The target is a MurR/RpiR family transcriptional regulator from Enterococcus: MLFLTYDPQLNPTELEIYKYISHNIEKVPYMTIRELADEIHFSKTAIWRFCQKFECEGYTDFKFKLKNYLSERKKNSPTKIFR

The starting design is a 70-residue minibinder: MPPVEIYKLGDNRYKIIYYYDGEENIAYDPEFDVDEENGIYYVNLFEDDDDPIRFEITKEQAQEFLAVPQ

Predicted complex (target, then binder):
């Protein structure tokens, strides 16, 4: 899942957070924890604990690793460019 | 180090006194929440930050915020 080499076990709340992030992966690195919490209707603490499940120290670390993941994905994926 | 102090000043009004890096800090109406993990209660201060400053609190302190029924 994302930048992990394995699939963490996610409870229903964590799965909803993951689903939003997965569908908004380029937007989330530029969102504060307050903005994300308001958008998905979960507490900031729930999001912060979710980040720990992805081996991150917190939300700031999660956003940094997510940016790196997106950068790595671009470099390693074939891209077709059409005019 | 002294424990964190939480005072209710009115509806949605709070004063929190905490010690961080050896210094007393006083926050008026901070963004915070309370959670429990493995029988231990915490206050999480998000003071315009993406990550909390996290303190263990007593169950008695937590009950004032959670309105836990008996």
């Amino acid at each position: 899942m994302l930048f992990l080499t394995y699939d963490p076990q996610l409870n229903p709340t964590e799965l909803e957070i993951y689903k939003y992030i997965s569908h908004n992966i380029e937007k989330v690195p530029y969102m504060t924890i307050r903005e994300l919490a308001d958008e998905i209707h979960f507490s900031k603490t729930a999001i912060w604990r979710f980040c720990q499940k992805f081996e991150c120290e917190g939300y700031t670390d999660f956003k940094f690793k997510l940016k790196n993941y997106l950068s790595e994905r671009k470099k390693n994926s074939p891209t077709k460019i059409f005019r | 180090m002294p424990p964190v102090e939480i005072y209710k000043l009115g509806d949605n009004r709070y004063k929190i006194i905490y010690y961080y890096d050896g210094e007393e800090n006083i926050a008026y109406d901070p963004e915070f929440d309370v959670d429990e993990e493995n029988g231990i209660y915490y206050v999480n201060l998000f003071e315009d930050d993406d990550d909390p400053i996290r303190f263990e609190i007593t169950k008695e302190q937590a009950q004032e915020f959670l309105a836990v029924p008996q």

The site on the target combines positive charges (R34, K44, R49, K63), hydrogen-bonding threonines (T45, T60) and hydrophobic side chains (I33, W48, Y59). The binder meets the charges with E31, D35 and D50, hydrogen-bonds to the threonines through D33, N44 and D51, and adds packing from F46, P52 and R54.

All structures and outcomes here are computed, not measured: each verdict comes from scoring the interface of a predicted complex. Each mutant is compared with its parent, the best design so far.

## Mutant 1: D51I, R54I

D51I with R54I is predicted to be neutral, so the parent stays. In the binder's loop, I51 gives up hydrogen bonds to target Y59 and T60 and rests against target E57, while I54 still touches target W48. The pose shifts, and new bonds from binder E31 to the target backbone may offset the losses.

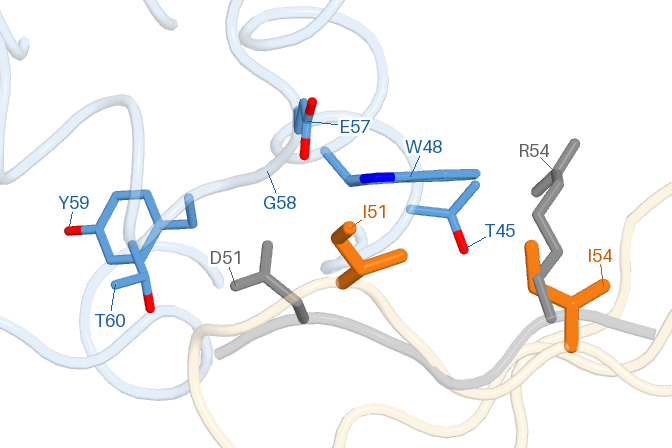
D51I and R54I near target W48, E57, Y59 and T60, with old side chains gray, new ones orange and target residues blue. Only one of the repeated predictions is pictured each time, with dashes for its possible hydrogen bonds; a bond that most other predictions lack is treated as absent in the text.

## Mutant 2: D35M, E37D

D35M and E37D leave the score about level and are not kept. Binder position 35, on strand 4, trades a salt bridge with target R49 for packing against target W48, and D37 only grazes target Q52. Methionine's nonpolar contact may compensate for the missing charge pair.

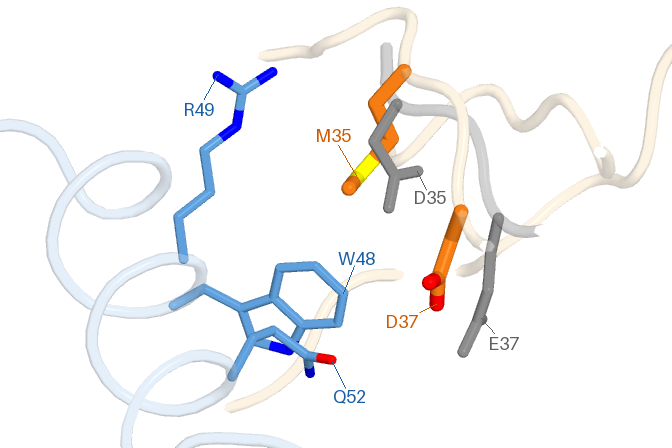
D35M and E37D near target W48, R49 and Q52, with the old binder laid onto the new pose.

## Mutant 3: D51H, P52L

With D51H and P52L, the design is far less likely to bind, by the model. In the parent, D51 hydrogen-bonds to target Y59 and T60, and P52 lies against target W48. The mutant cannot be placed reliably, so its new contacts are unknown.

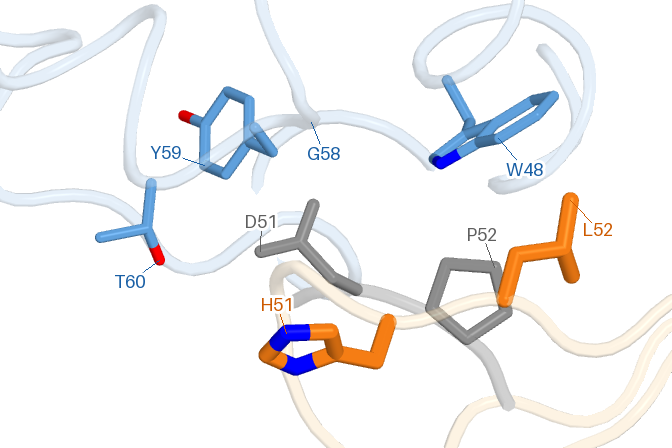
D51H and P52L with target W48, G58, Y59 and T60.

## Mutant 4: D50S, P52I

D50S plus P52I is predicted to destabilize the complex severely, and no dependable pose emerges. Serine cannot reproduce the salt bridge from binder D50 to target K63, and isoleucine lacks the ring with which proline restrains a loop. Either loss could matter.

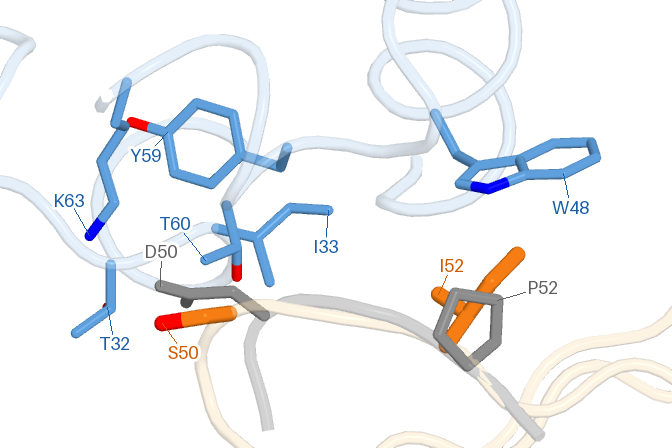
D50S and P52I with target I33, W48, Y59 and K63.

## Mutant 5: E24R, F46W

The mutant carrying E24R and F46W is expected to be a much stronger binder and becomes the parent. Binder W46 keeps the phenylalanine's packing against target I33, K44 and T45, reaches target W48, and hydrogen-bonds to T45. Nearby, binder D51 gains a hydrogen bond to W48, while binder D50 loses some packing.

Tryptophan's larger ring and NH donor plausibly suit this partly polar patch. Binder position 24, on strand 3, has no lasting target contact before or after, so F46W is the likelier cause, although it is not tested alone.

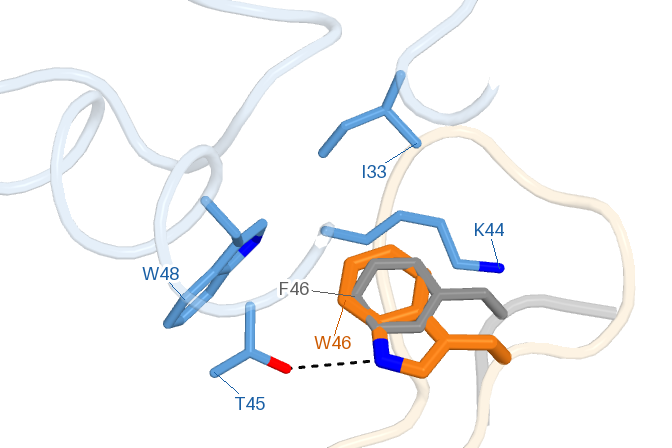
F46W with target I33, K44, T45 and W48.

## Mutant 6: W46V, P52L

W46V and P52L together are predicted to be highly deleterious. Both parent residues touch target W48, and valine is probably too small to span the patch that tryptophan covers. The model offers no trustworthy pose to confirm this.

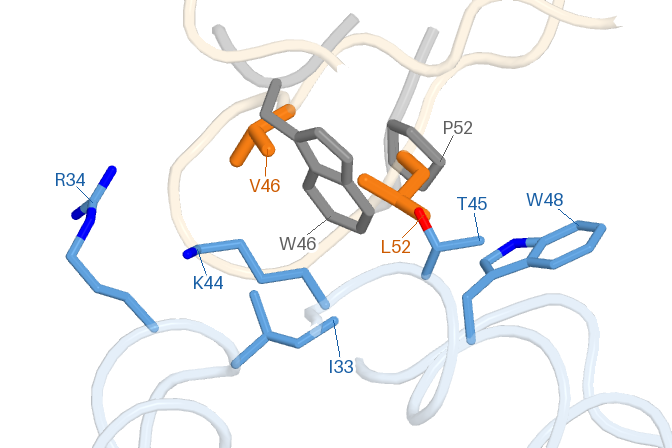
W46V and P52L with target I33, K44, T45 and W48.

## Mutant 7: D33L, D51S

D33L with D51S is far inferior by the score, and its placement is uncertain. Leucine's side chain cannot replace the hydrogen bond from binder D33 to target T45. Serine may be too short to maintain binder D51's bonds to target W48, Y59 and T60.

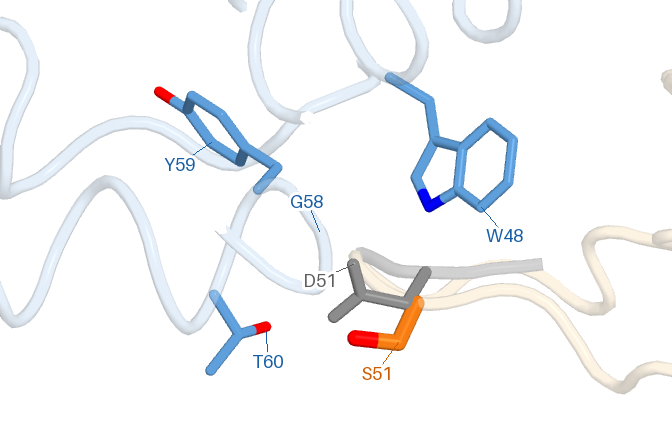
D51S with target W48, G58, Y59 and T60.

## Mutant 8: D35N, D51V

A much weaker binder is expected from D35N and D51V, with no reliable pose. The edits remove the charge that pairs with target R49 and the carboxylate facing target T60. Each position tolerates a change in an earlier mutant, so the combined loss or these particular replacements may be responsible.

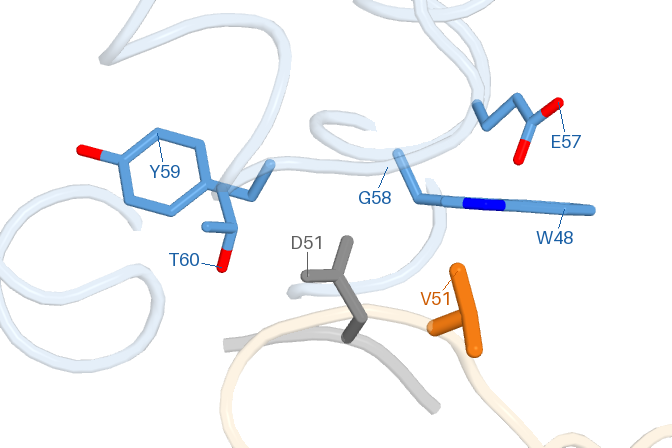
D51V with target W48, G58, Y59 and T60.

## Mutant 9: D33S, D35P

By the model, D33S and D35P make binding far less likely. The parent's two aspartates engage target T45 and R49 from strand 4. Serine shortens the reach and proline may distort the strand, though no settled pose is available to inspect.

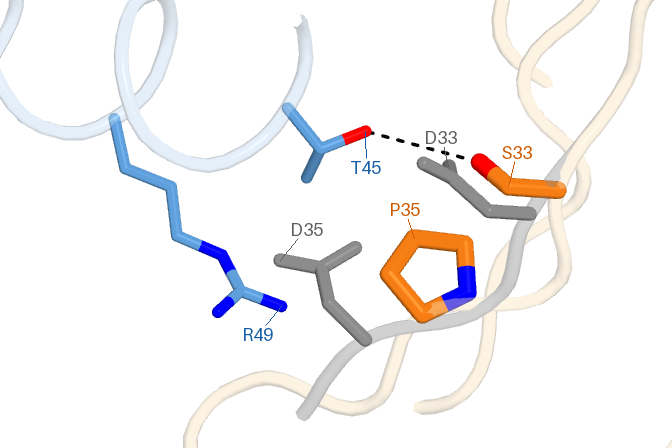
D33S and D35P with target T45 and R49.

## Mutant 10: E36I, P52I

E36I and P52I are predicted to destabilize the complex greatly, leaving its geometry unresolved. Binder E36 bonds to target R49 through its backbone, which isoleucine could also do. Suspicion therefore leans toward losing the proline beside target W48.

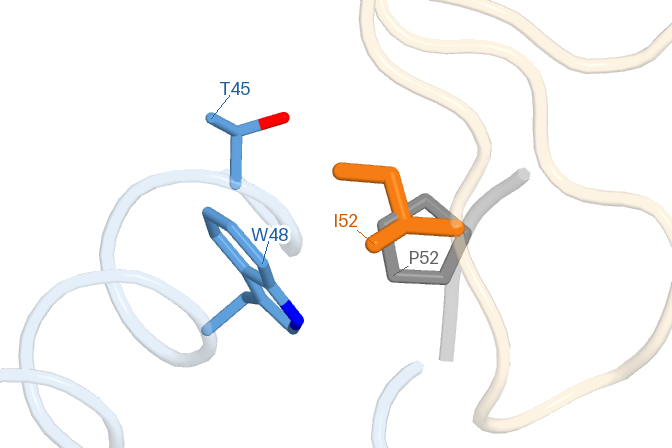
P52I with target T45 and W48.

## Mutant 11: I16V, D33E

I16V with D33E is predicted to be beneficial, and both edits join the parent. Binder E33 retains the hydrogen bond to target T45, packs against it, and adds bonds to the backbone of target K44 and T45. Meanwhile, binder W46 stops packing against T45, and binder D51 loses its bond to target W48.

Glutamate's extra methylene probably brings the carboxylate within reach of the target backbone. Binder position 16, on strand 2, makes no persistent target contact, but an indirect contribution remains possible.

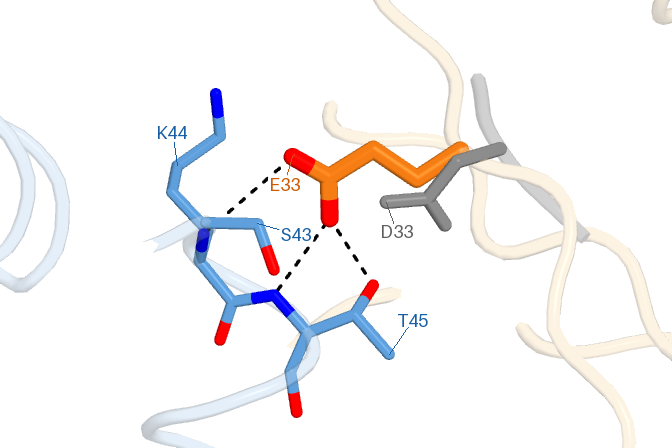
D33E with target S43, K44 and T45.

## Mutant 12: N25Y, E47D

N25Y plus E47D is inferior by the score and is dropped. Neither binder position touches the target consistently, before or after, and the only contact change is added packing of binder E33 against target K44. The contacts do not explain this result.

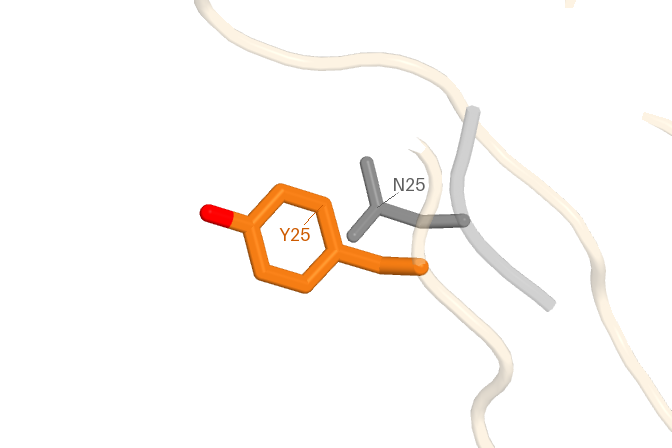
N25Y, with no target residue close enough to draw.

## Mutant 13: E31Y, D35R

With E31Y and D35R, the design is expected to be a far weaker binder, and the model cannot position it confidently. The parent's E31 forms salt bridges with target R34 and K44, and its D35 with target R49. Both acids disappear, and the new arginine may repel R49.

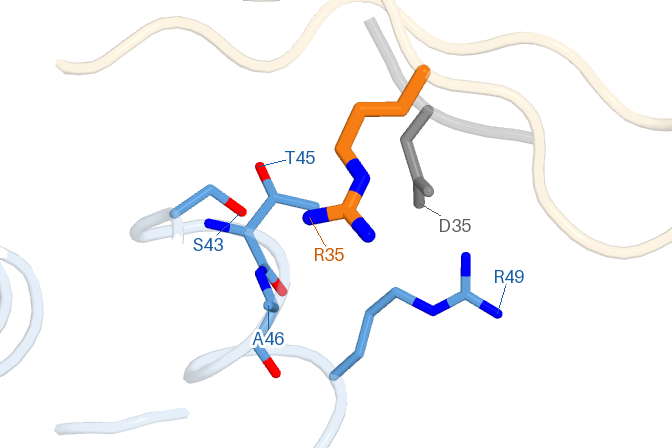
D35R near target T45 and R49, with the mutant laid onto the parent's pose.

## Mutant 14: D50E, P52Q

The prediction for D50E and P52Q is strongly deleterious, without a credible pose. Binder D50 pairs with target K63 and bonds to the backbone of target I33. Glutamate preserves the charge, so its extra length, the loss of proline, or both may upset the loop.

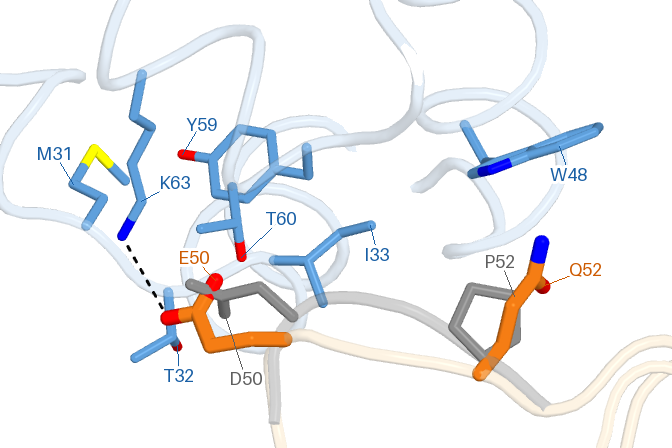
D50E and P52Q with target I33, W48, Y59 and K63.

## Mutant 15: E36V, P52L

E36V with P52L is much less likely to bind, by the model, and its contacts cannot be read reliably. As in mutant 10, the binder loses an acid near target R49 along with the proline against target W48, so their effects remain entangled.

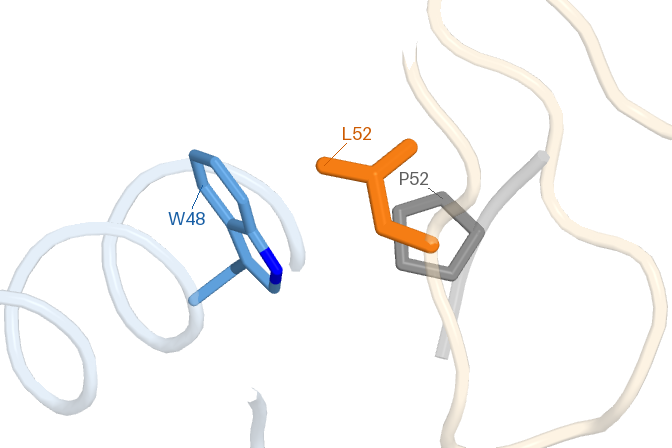
P52L with target W48.

## Mutant 16: E37H, P52A

E37H and P52A give a design that is greatly inferior by the score. The parent's E37 packs against target R49, which H37 merely brushes, and binder A52 loses contact with target W48. Since even a small replacement accompanies a large decline, excess bulk at position 52 is unlikely to be the whole explanation.

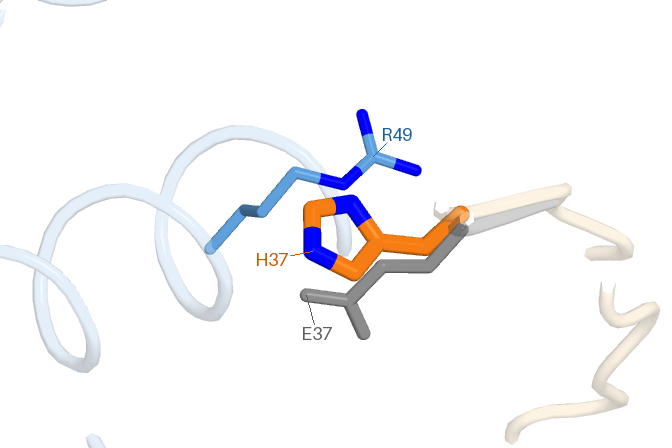
E37H with target R49.

## Mutant 17: P52E, R54S

P52E and R54S are predicted to destabilize the complex markedly, and no clear pose results. Both parent residues lean on target W48. A charged glutamate and a short serine probably cover its aromatic ring poorly.

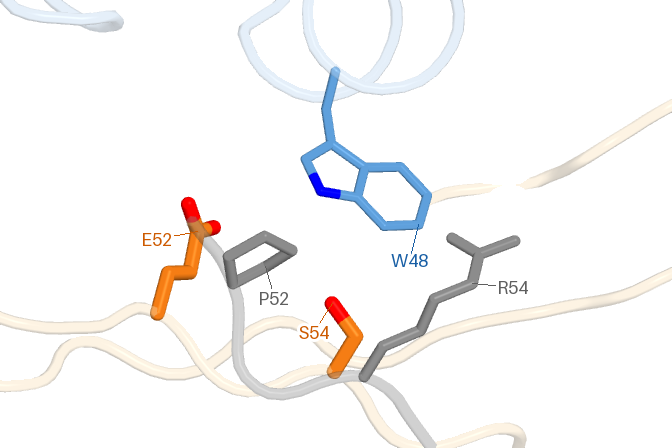
P52E and R54S near target W48, with the mutant laid onto the parent's pose.

## Mutant 18: D35S, E37D

D35S with E37D is expected to be a much weaker binder. The salt bridge to target R49 moves from binder position 35 to 37, and binder D51 regains its bond to target W48. However, binder positions 33, 35 and 44 all lose contacts with target T45.

E37D also appears in the neutral mutant 2, which suggests that serine lacks packing that methionine can supply, although the parents differ.

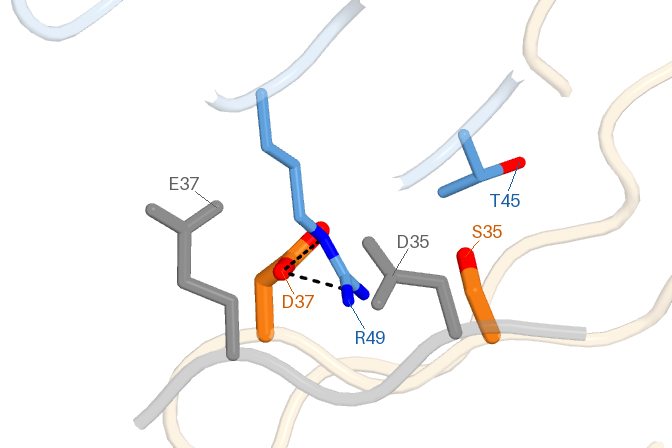
D35S and E37D with target T45 and R49.

## Mutant 19: W46L, P52M

W46L and P52M are predicted to be very deleterious. Binder L46 keeps contact with target K44 but loses target I33 and W48, while M52 touches K44 and W48. Simply touching W48 seems insufficient, and the broad tryptophan ring, the rigid proline or both may be needed.

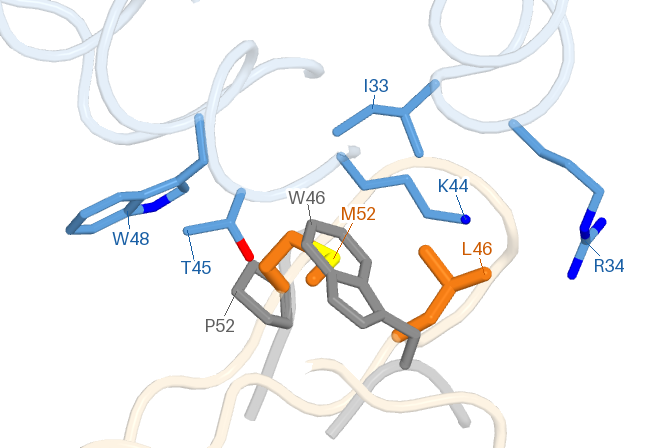
W46L and P52M with target I33, K44 and W48.

## What the predictions favor

The best design is mutant 11, which carries I16V, E24R, D33E and F46W and is expected to be a far stronger binder than the start: MPPVEIYKLGDNRYKVIYYYDGERNIAYDPEFEVDEENGIYYVNLWEDDDDPIRFEITKEQAQEFLAVPQ

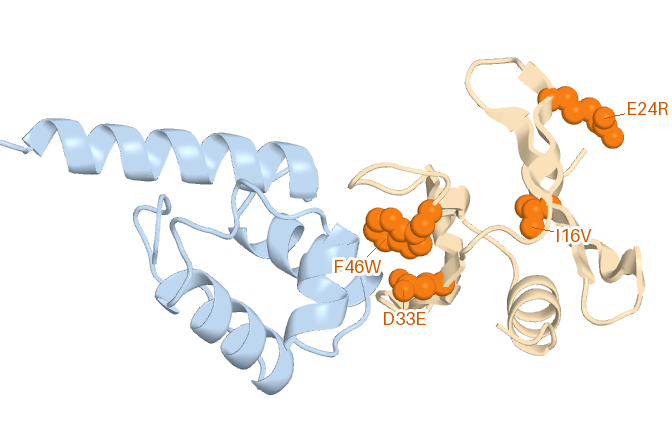
The final complex, with the target pale blue, the binder pale orange and side chains that differ from the start as orange spheres.

The predictions favor a binder that combines acidic side chains with close packing around target W48. That packing comes from a large aromatic residue, tryptophan, at binder position 46, proline at 52, and a side chain with enough nonpolar length at 54.

Among the binder's polar residues, E33 reaches the backbone of target K44 and T45, and N44 also bonds to T45. Binder E31, D35 and D50 meet the target's positive charges, while binder D51 bonds to target Y59 and T60. Hydrophobic replacements at binder positions 35 and 51 can be tolerated when other contacts form, but show no predicted gain.

The predictions argue against shrinking binder W46, giving up contacts with target T45, removing two interface acids at once, or replacing binder P52, since every mutant lacking that proline fares far worse. Because all edits come in pairs, these preferences for individual positions remain inferences.